Substitutions in a minibinder against a DUF3127 domain-containing protein

The target is a DUF3127 domain-containing protein.

Target sequence: MDLLLNMSYELTGTVKVIFDEQTFASGFNKREFVVTSEADKFPQDVKFECLKDKVDLVSKLNKGDKVKVSFDINGREWNEKYYVNLVAWRIEGAAAGGAADDEPPPYDPADEILDEEPPF

Starting sequence of the 65-residue minibinder: SNSSEIKELMMGAVIDELVEEYGVDEKLAKKALKELDKKGLVDGVSYDNLLDMALDLVKEIKAAQ

Predicted complex (target, then binder):
Amino acid sequence: MDLLLNMSYELTGTVKVIFDEQTFASGFNKREFVVTSEADKFPQDVKFECLKDKVDLVSKLNKGDKVKVSFDINGREWNEKYYVNLVAWRIEGAAAGGAADDEPPPYDPADEILDEEPPF
Amino acid sequence: SNSSEIKELMMGAVIDELVEEYGVDEKLAKKALKELDKKGLVDGVSYDNLLDMALDLVKEIKAAQ
């Protein structure tokens, strides 16, 4: 049995902004929030998003909460522009660690790339 | 899987915004999203980034017509 050690990204900080949930007629939904990092001299305001069933993680947050956010970095190049987004999959209290397990979510990018090829 | 469903729902939402907010023809909006998906540029990409990619692609398709 192979144990894969995944290096995940984490940011500890204070919740600054919680945006309203965005819902769409298609059934897609997301919710964004901002955490001010615990940096030495230059705290950073970092925006994260949660999608679909992970939106519930944001519902438990309050402005001013100290949290540790576990997230993925997604990057793409298109037309000589470079895109990045930060997708949060776990949010826990910085002192308590109380929101979820330490394991990454069962997320596999290969599952999102279903090989269904209709001819175009 | 729920990941594939989330992708399709997000693509649908972007198509709707292209049509409703940017006045893009629905057939063209769908074509643009299908091309981006075929290139592997949809999986894991945020709504806002996908919308920006799709707007750029729609402009390119129109310019080629």

Every structure and binding outcome described here is a computational prediction, not a measurement.

Step 1 makes the substitutions G12A and D56E in the starting binder. G12, in helix 1, only grazes target S26, and D56, in helix 3, lies at the fringe of target W78, N79, K81 and Y83. The predicted consequence for complex formation is a gain, and the variant becomes the running best. A12 still only grazes target S26, while E56 forms a salt bridge with target K81. The longer acid may reach the lysine more easily, and alanine may steady the helix, but their contributions cannot be separated.

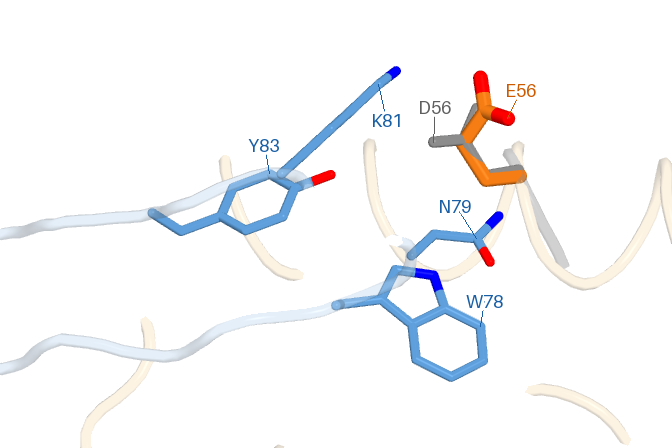
D56E beside target W78, N79, K81 and Y83, with the old side chain gray, the new one orange and target residues blue. The close-ups each come from a single predicted structure, whose polar contacts are dashed; some don't hold up in repeat predictions, and the text doesn't count them.

Step 2 combines I6E, E26K and K39E. Binder I6, in helix 1, rests against target F28 and K52; in helix 2, K39 lies against target W78 and E26 has no lasting contact. Under these substitutions, predicted affinity goes down, and they are dropped. E6 touches target L51 and K52 but leaves F28, neither K26 nor E39 engages the target, and binder L9 loses target K52. Reduced packing on two aromatic rings is a plausible cause.

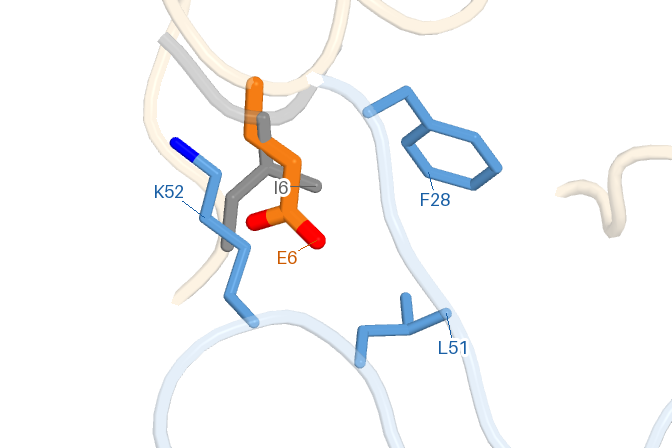
I6E with target F28, L51 and K52.

Step 3 introduces M10K at a helix 1 position that contacts target F28. The variant's predicted affinity rises above the running best, and the substitution is kept. K10 retains the contact, presumably through its aliphatic stem, while its charged tip may suit a partly exposed site. Target W78 also gains packing from binder E56, but loses binder K39 and a hydrogen bond with the backbone of binder M53. These contacts do not clearly explain the gain.

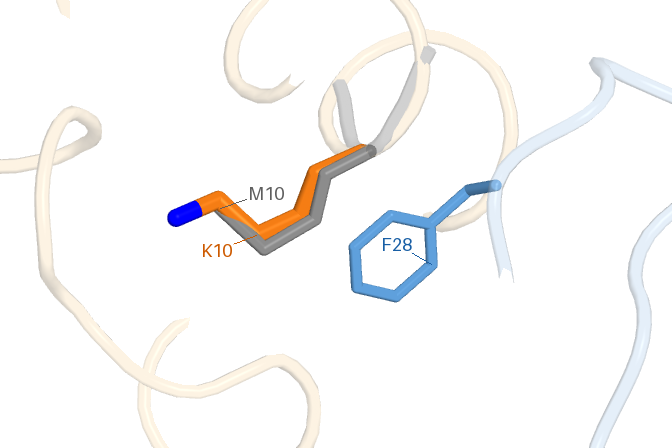
M10K next to target F28.

Step 4 makes S1R, I6E and G44Q. Binder S1 has no stable contact, I6 lies against target F28 and K52, and the loop residue G44 hydrogen-bonds through its backbone to target N74 and N85. The set is predicted to impair binding greatly and is discarded. R1 bonds to target G27 and N29, and E6 keeps its neighbours, but Q44 trades both backbone bonds for contact with target R76. Binder D43 and N49 also lose hydrogen bonds to target R76 and V84, respectively. The loop may need glycine's small size or backbone freedom, although G44Q is not tested alone.

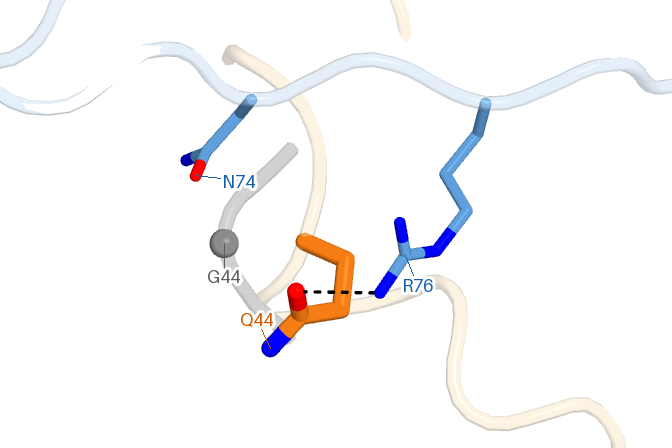
G44Q with target N74 and R76.

Step 5 pairs S46V with D48N. Binder S46, in the loop, touches target N85 and bonds to it through the backbone; D48, in helix 3, forms a salt bridge with target K30 near the like-charged target E32. The computed result for complex formation is a large loss, and the pair is rejected. No reliable bound arrangement emerges, so new contacts cannot be assigned. A branched side chain in the loop, removal of the charge, or both could be responsible.

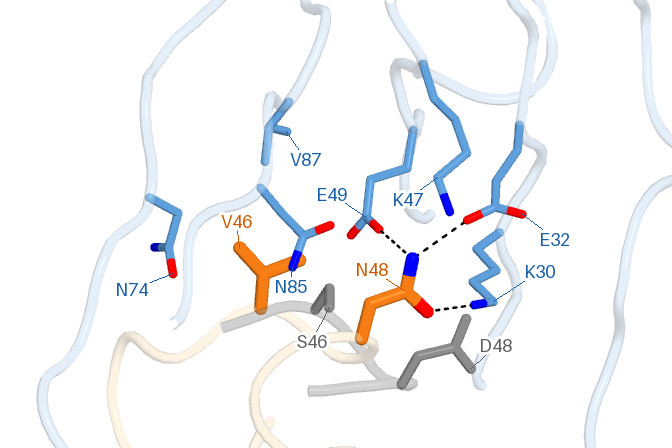
D48N and S46V among target K30, E32, K47, E49, N74, N85 and V87.

Step 6 combines L9I, A13V and L41M. In helix 1, binder L9 contacts target G27 and F28 and makes a backbone hydrogen bond to target S26, while A13 meets target F24. The loop residue L41 lies against target R76 and W78. Under these substitutions, modelled affinity goes down sharply, and none is retained. The binder cannot be placed with confidence. Two β-branched residues, which suit helices poorly, may disturb the fit of helix 1.

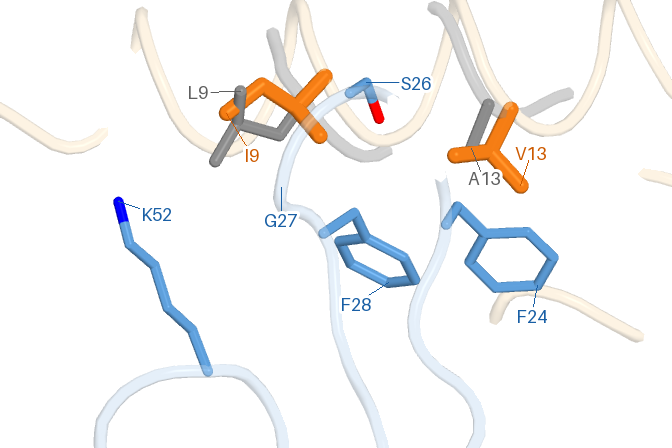
L9I and A13V with target F24, S26, G27, F28 and K52.

Step 7 makes K10W, replacing the binder lysine that lies against target F28. The variant's expected affinity sinks far below the running best, so K10 stays. The modelled complex is too uncertain to yield contacts. Since both methionine and lysine fit here, the site may accept a slender, flexible chain but lack room for a rigid indole.

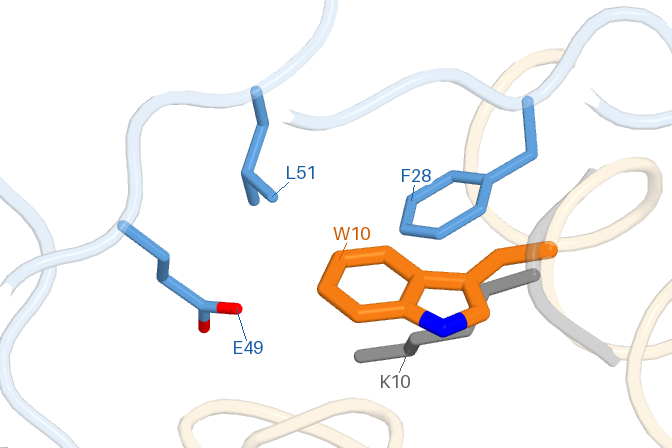
K10W, laid onto the earlier design's pose, with target F28, E49 and L51.

Step 8 introduces L57A in helix 3, where the leucine touches target W78. The substitution is predicted to make little or no difference to binding and is not adopted. A57 still reaches target W78, suggesting that the rest of the leucine adds little.

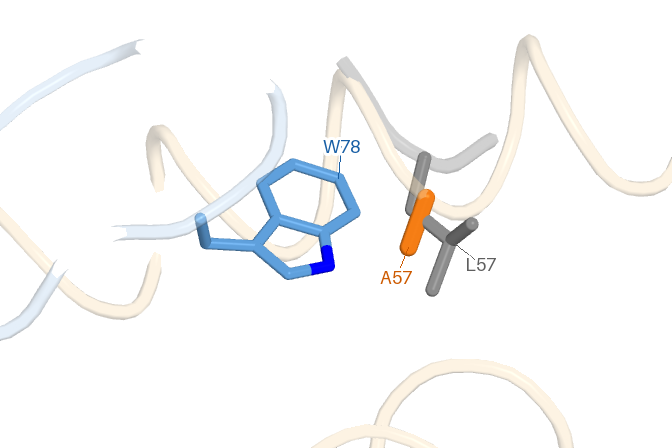
L57A beside target W78.

Step 9 makes L9V, A12L and L36D. Binder L9 engages target S26, G27 and F28, A12 grazes target S26, and L36, in helix 2, rests on target W78. The predicted effect on complex formation is a large loss, leaving the running best unchanged. V9 keeps its partners and L12 packs against target S26, but D36 hardly reaches target W78. Binder Y47 also loses target K30, and binder D52 loses target Y83. A carboxylate is probably a poor replacement for leucine beside the indole, though the helix 1 changes may share the cost.

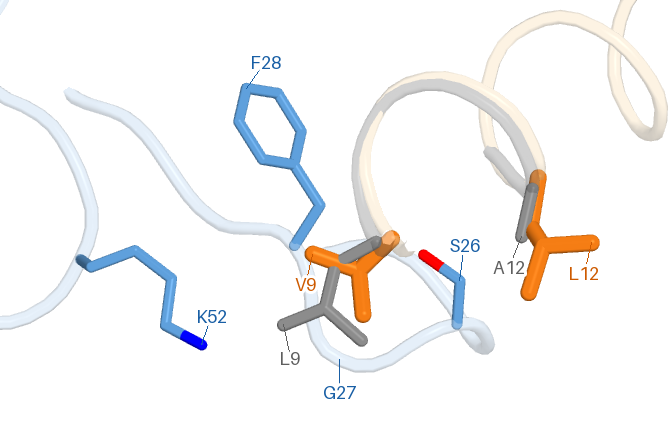
L9V and A12L with target S26, G27, F28 and K52.

Step 10 tests I6L, at the binder position that contacts target F28 and K52. Under I6L, predicted affinity holds about steady, and isoleucine remains. L6 keeps target F28 but gives up K52, which suggests that covering the ring matters more than touching the lysine.

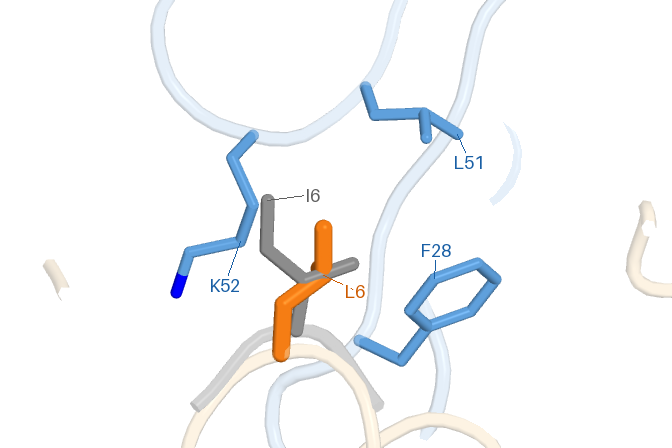
I6L with target F28, L51 and K52.

Step 11 combines S4D, D43E and E60Q. Binder S4, in helix 1, has no persistent contact; D43, in the loop, makes a backbone hydrogen bond to target R76; and E60, in helix 3, hydrogen-bonds to target N79. The variant's computed affinity rises above the running best, and all three substitutions are carried forward. Contacts at these positions are unchanged, but binder D52 regains a salt bridge with target K81 seen in the starting design. The redistributed charge may suit this basic surface, but no single substitution can be credited.

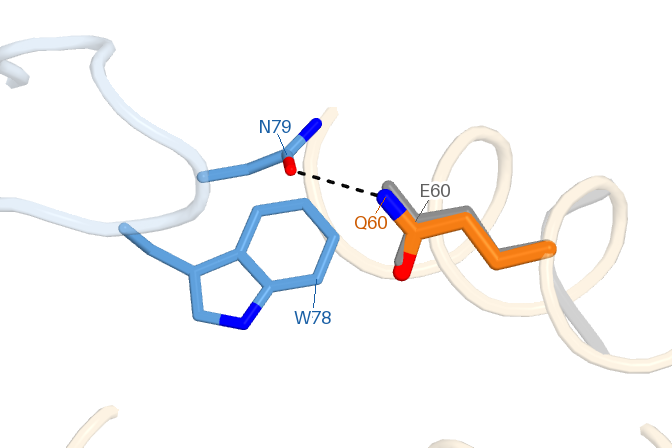
E60Q with target W78 and N79.

Step 12 pairs L9Y with G44S. Binder L9 sits against target G27 and F28 and bonds to target S26, while the G44 backbone bonds to target N74 and N85. The pair is expected to impair binding severely and is set aside. No dependable complex is obtained. Both substitutions add bulk where the binder backbone approaches the target closely, so crowding at either site is plausible.

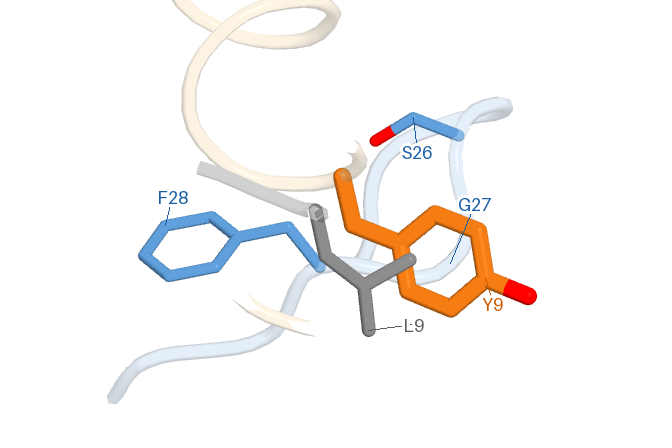
L9Y with target S26, G27 and F28.

Step 13 makes L36K, E43K and D52S. Binder L36 touches target W78, and the E43 backbone bonds to target R76. D52, in helix 3, pairs with target K81 and both packs against and hydrogen-bonds to target Y83. The modelled consequence for complex formation is a loss, and the set is dropped. K36 and K43 preserve the earlier contacts, whereas S52 only brushes target Y83. The missing aspartate interactions may explain this, as may extra positive charge near a basic surface.

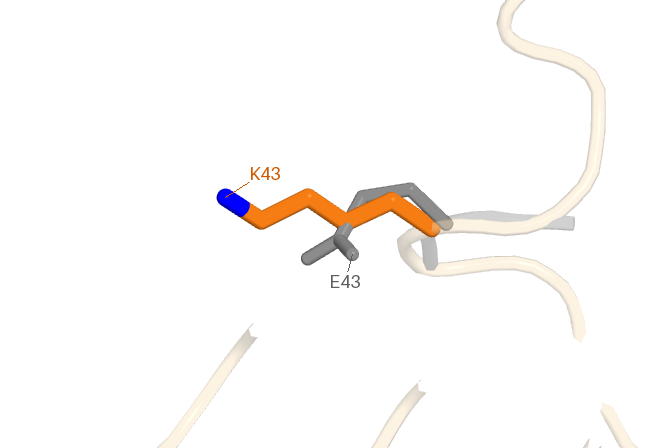
E43K, with no target residue near enough to be drawn.

Step 14 combines K10R, L36I and L57F. Binder K10 contacts target F28, and both leucines contact target W78. Under these substitutions, predicted affinity goes down steeply, and the running best stands. All three new residues keep their partners, and binder M53 and E56 gain contacts. However, binder G40 loses its backbone bond to target R76, and binder D48 its salt bridge with target K30. The reshaped side chains may shift the binder enough to break polar contacts elsewhere.

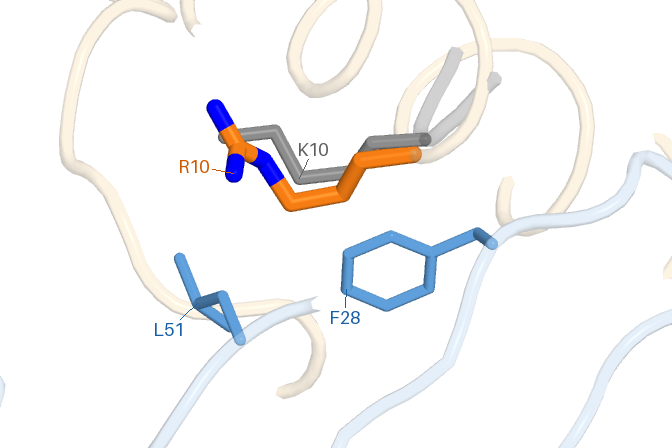
K10R with target F28 and L51.

Step 15 pairs L41M with E56K. Binder L41 lies against target R76 and W78, and E56 against target W78. The variant's expected affinity stays roughly level with the running best, which is retained. M41 keeps both contacts, while K56 sits near the like-charged target K81. Unless the two effects cancel, an acid at position 56 seems dispensable, and L41M is unlikely to be the main cause of the loss in step 6.

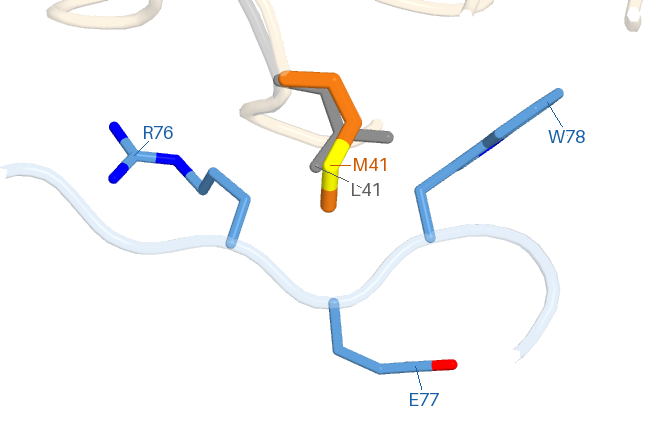
L41M with target R76, E77 and W78.

Step 16 introduces D48Q, replacing the binder aspartate that pairs with target K30 near target E32. The substitution is predicted to impair binding and is rejected. Q48 makes no lasting contact, and binder D52 loses its interactions with target K81 and Y83. The salt bridge apparently outweighs any repulsion from target E32 and may help position helix 3, consistent with step 5.

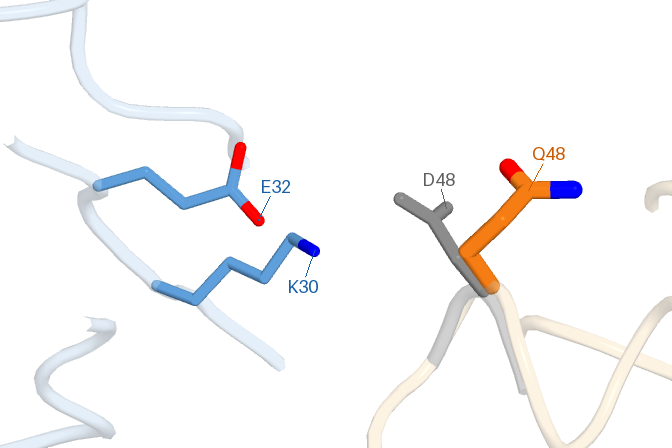
D48Q with target K30 and E32.

Step 17 makes M53V in helix 3, where methionine lies against target W78 and Y83. The predicted consequence for complex formation is a loss, so M53 stays. V53 still touches both rings and binder Q60 now meets target W78, but binder L36 loses that tryptophan, and binder D52 loses its polar bonds to target K81 and Y83. The short, branched valine probably fills this space less well, disturbing its neighbours.

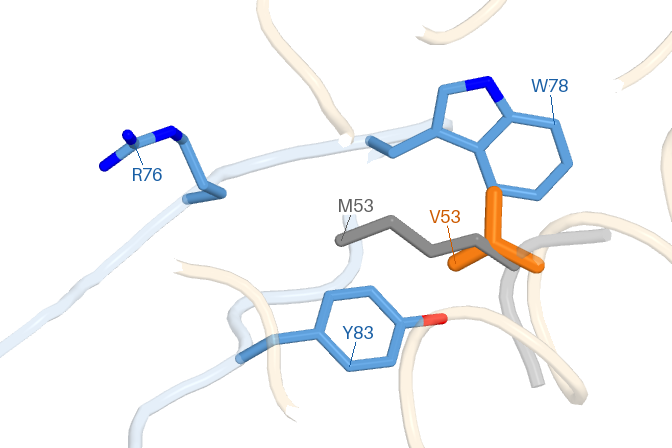
M53V with target R76, W78 and Y83.

Step 18 combines G44E, V45Y and Q60D. In the binder loop, G44 bonds to target N74 and N85 and V45 touches target R76; Q60 bonds to target N79. Under these substitutions, computed affinity goes down greatly, and they are discarded. The binder has no well-defined position on the target. Every variant replacing G44 fares much worse, which points to the loop, although each also carries other substitutions.

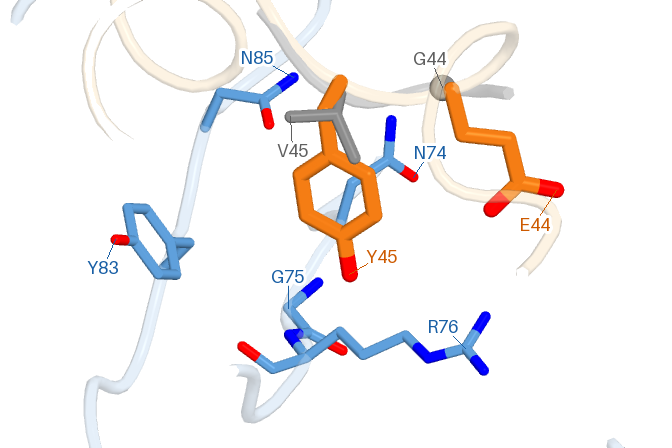
V45Y and G44E with target N74, G75, R76, Y83 and N85.

Step 19 makes Y47H and D52P, both in helix 3. Binder Y47 packs against target F24, F28 and K30, and D52 engages target K81 and Y83. The variant's predicted affinity sinks far below the running best, and it is not kept. H47 touches target F24 and hydrogen-bonds to target K30 but leaves F28, while P52 makes no stable contact. Binder L9 and Q60 also lose target G27 and N79, respectively. Proline probably distorts the helix, and the smaller ring may cover the aromatic patch less fully.

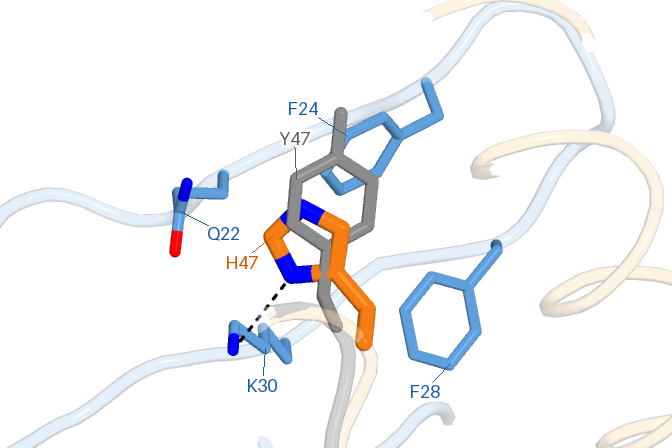
Y47H with target Q22, F24, F28 and K30.

The overall best is the design from step 11, carrying S4D, M10K, G12A, D43E, D56E and E60Q. It is predicted to bind far better than the starting design, and its interface is modelled with confidence.

Final sequence: SNSDEIKELKMAAVIDELVEEYGVDEKLAKKALKELDKKGLVEGVSYDNLLDMALELVKQIKAAQ

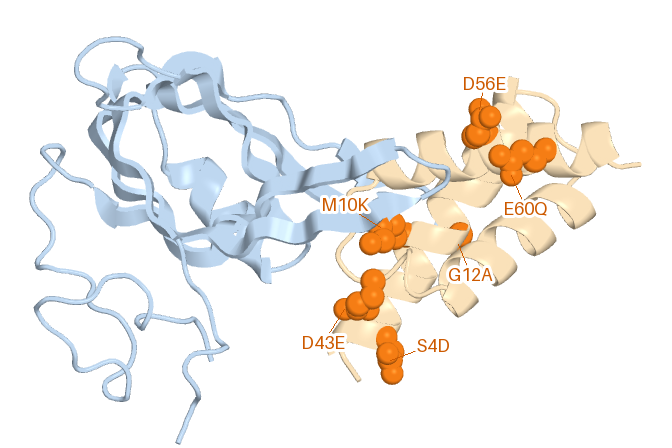
The whole final complex, with the target pale blue, the binder pale orange and side chains that differ from the start as orange spheres.

The predictions favor a binder that covers two aromatic patches and joins them with a closely fitting loop. At target F24 and F28, they favor isoleucine or leucine at binder position 6, leucine at 9, lysine at 10, a small alanine at 13 and tyrosine at 47. M10K is the only gain isolated to one substitution. At target W78 and Y83, they favor aliphatic side chains at binder positions 36 and 41 and methionine over valine at 53, while position 57 tolerates alanine.

In the loop, the backbones of binder G40, E43, G44 and S46 bond to target R76, N74 and N85, and the predictions favor keeping glycine at 44. They also favor aspartates at 48 and 52, opposite target K30 and K81; the final design adds hydrogen bonds from binder N49 and Q60 to target V84 and N79. Single substitutions argue against tryptophan at 10, valine at 53 and a neutral amide at 48. With less certainty, because the evidence comes from combinations, the predictions disfavor bulk at 44 to 46, β-branching at 9 and 13, charge at 6 and 36, and proline in helix 3.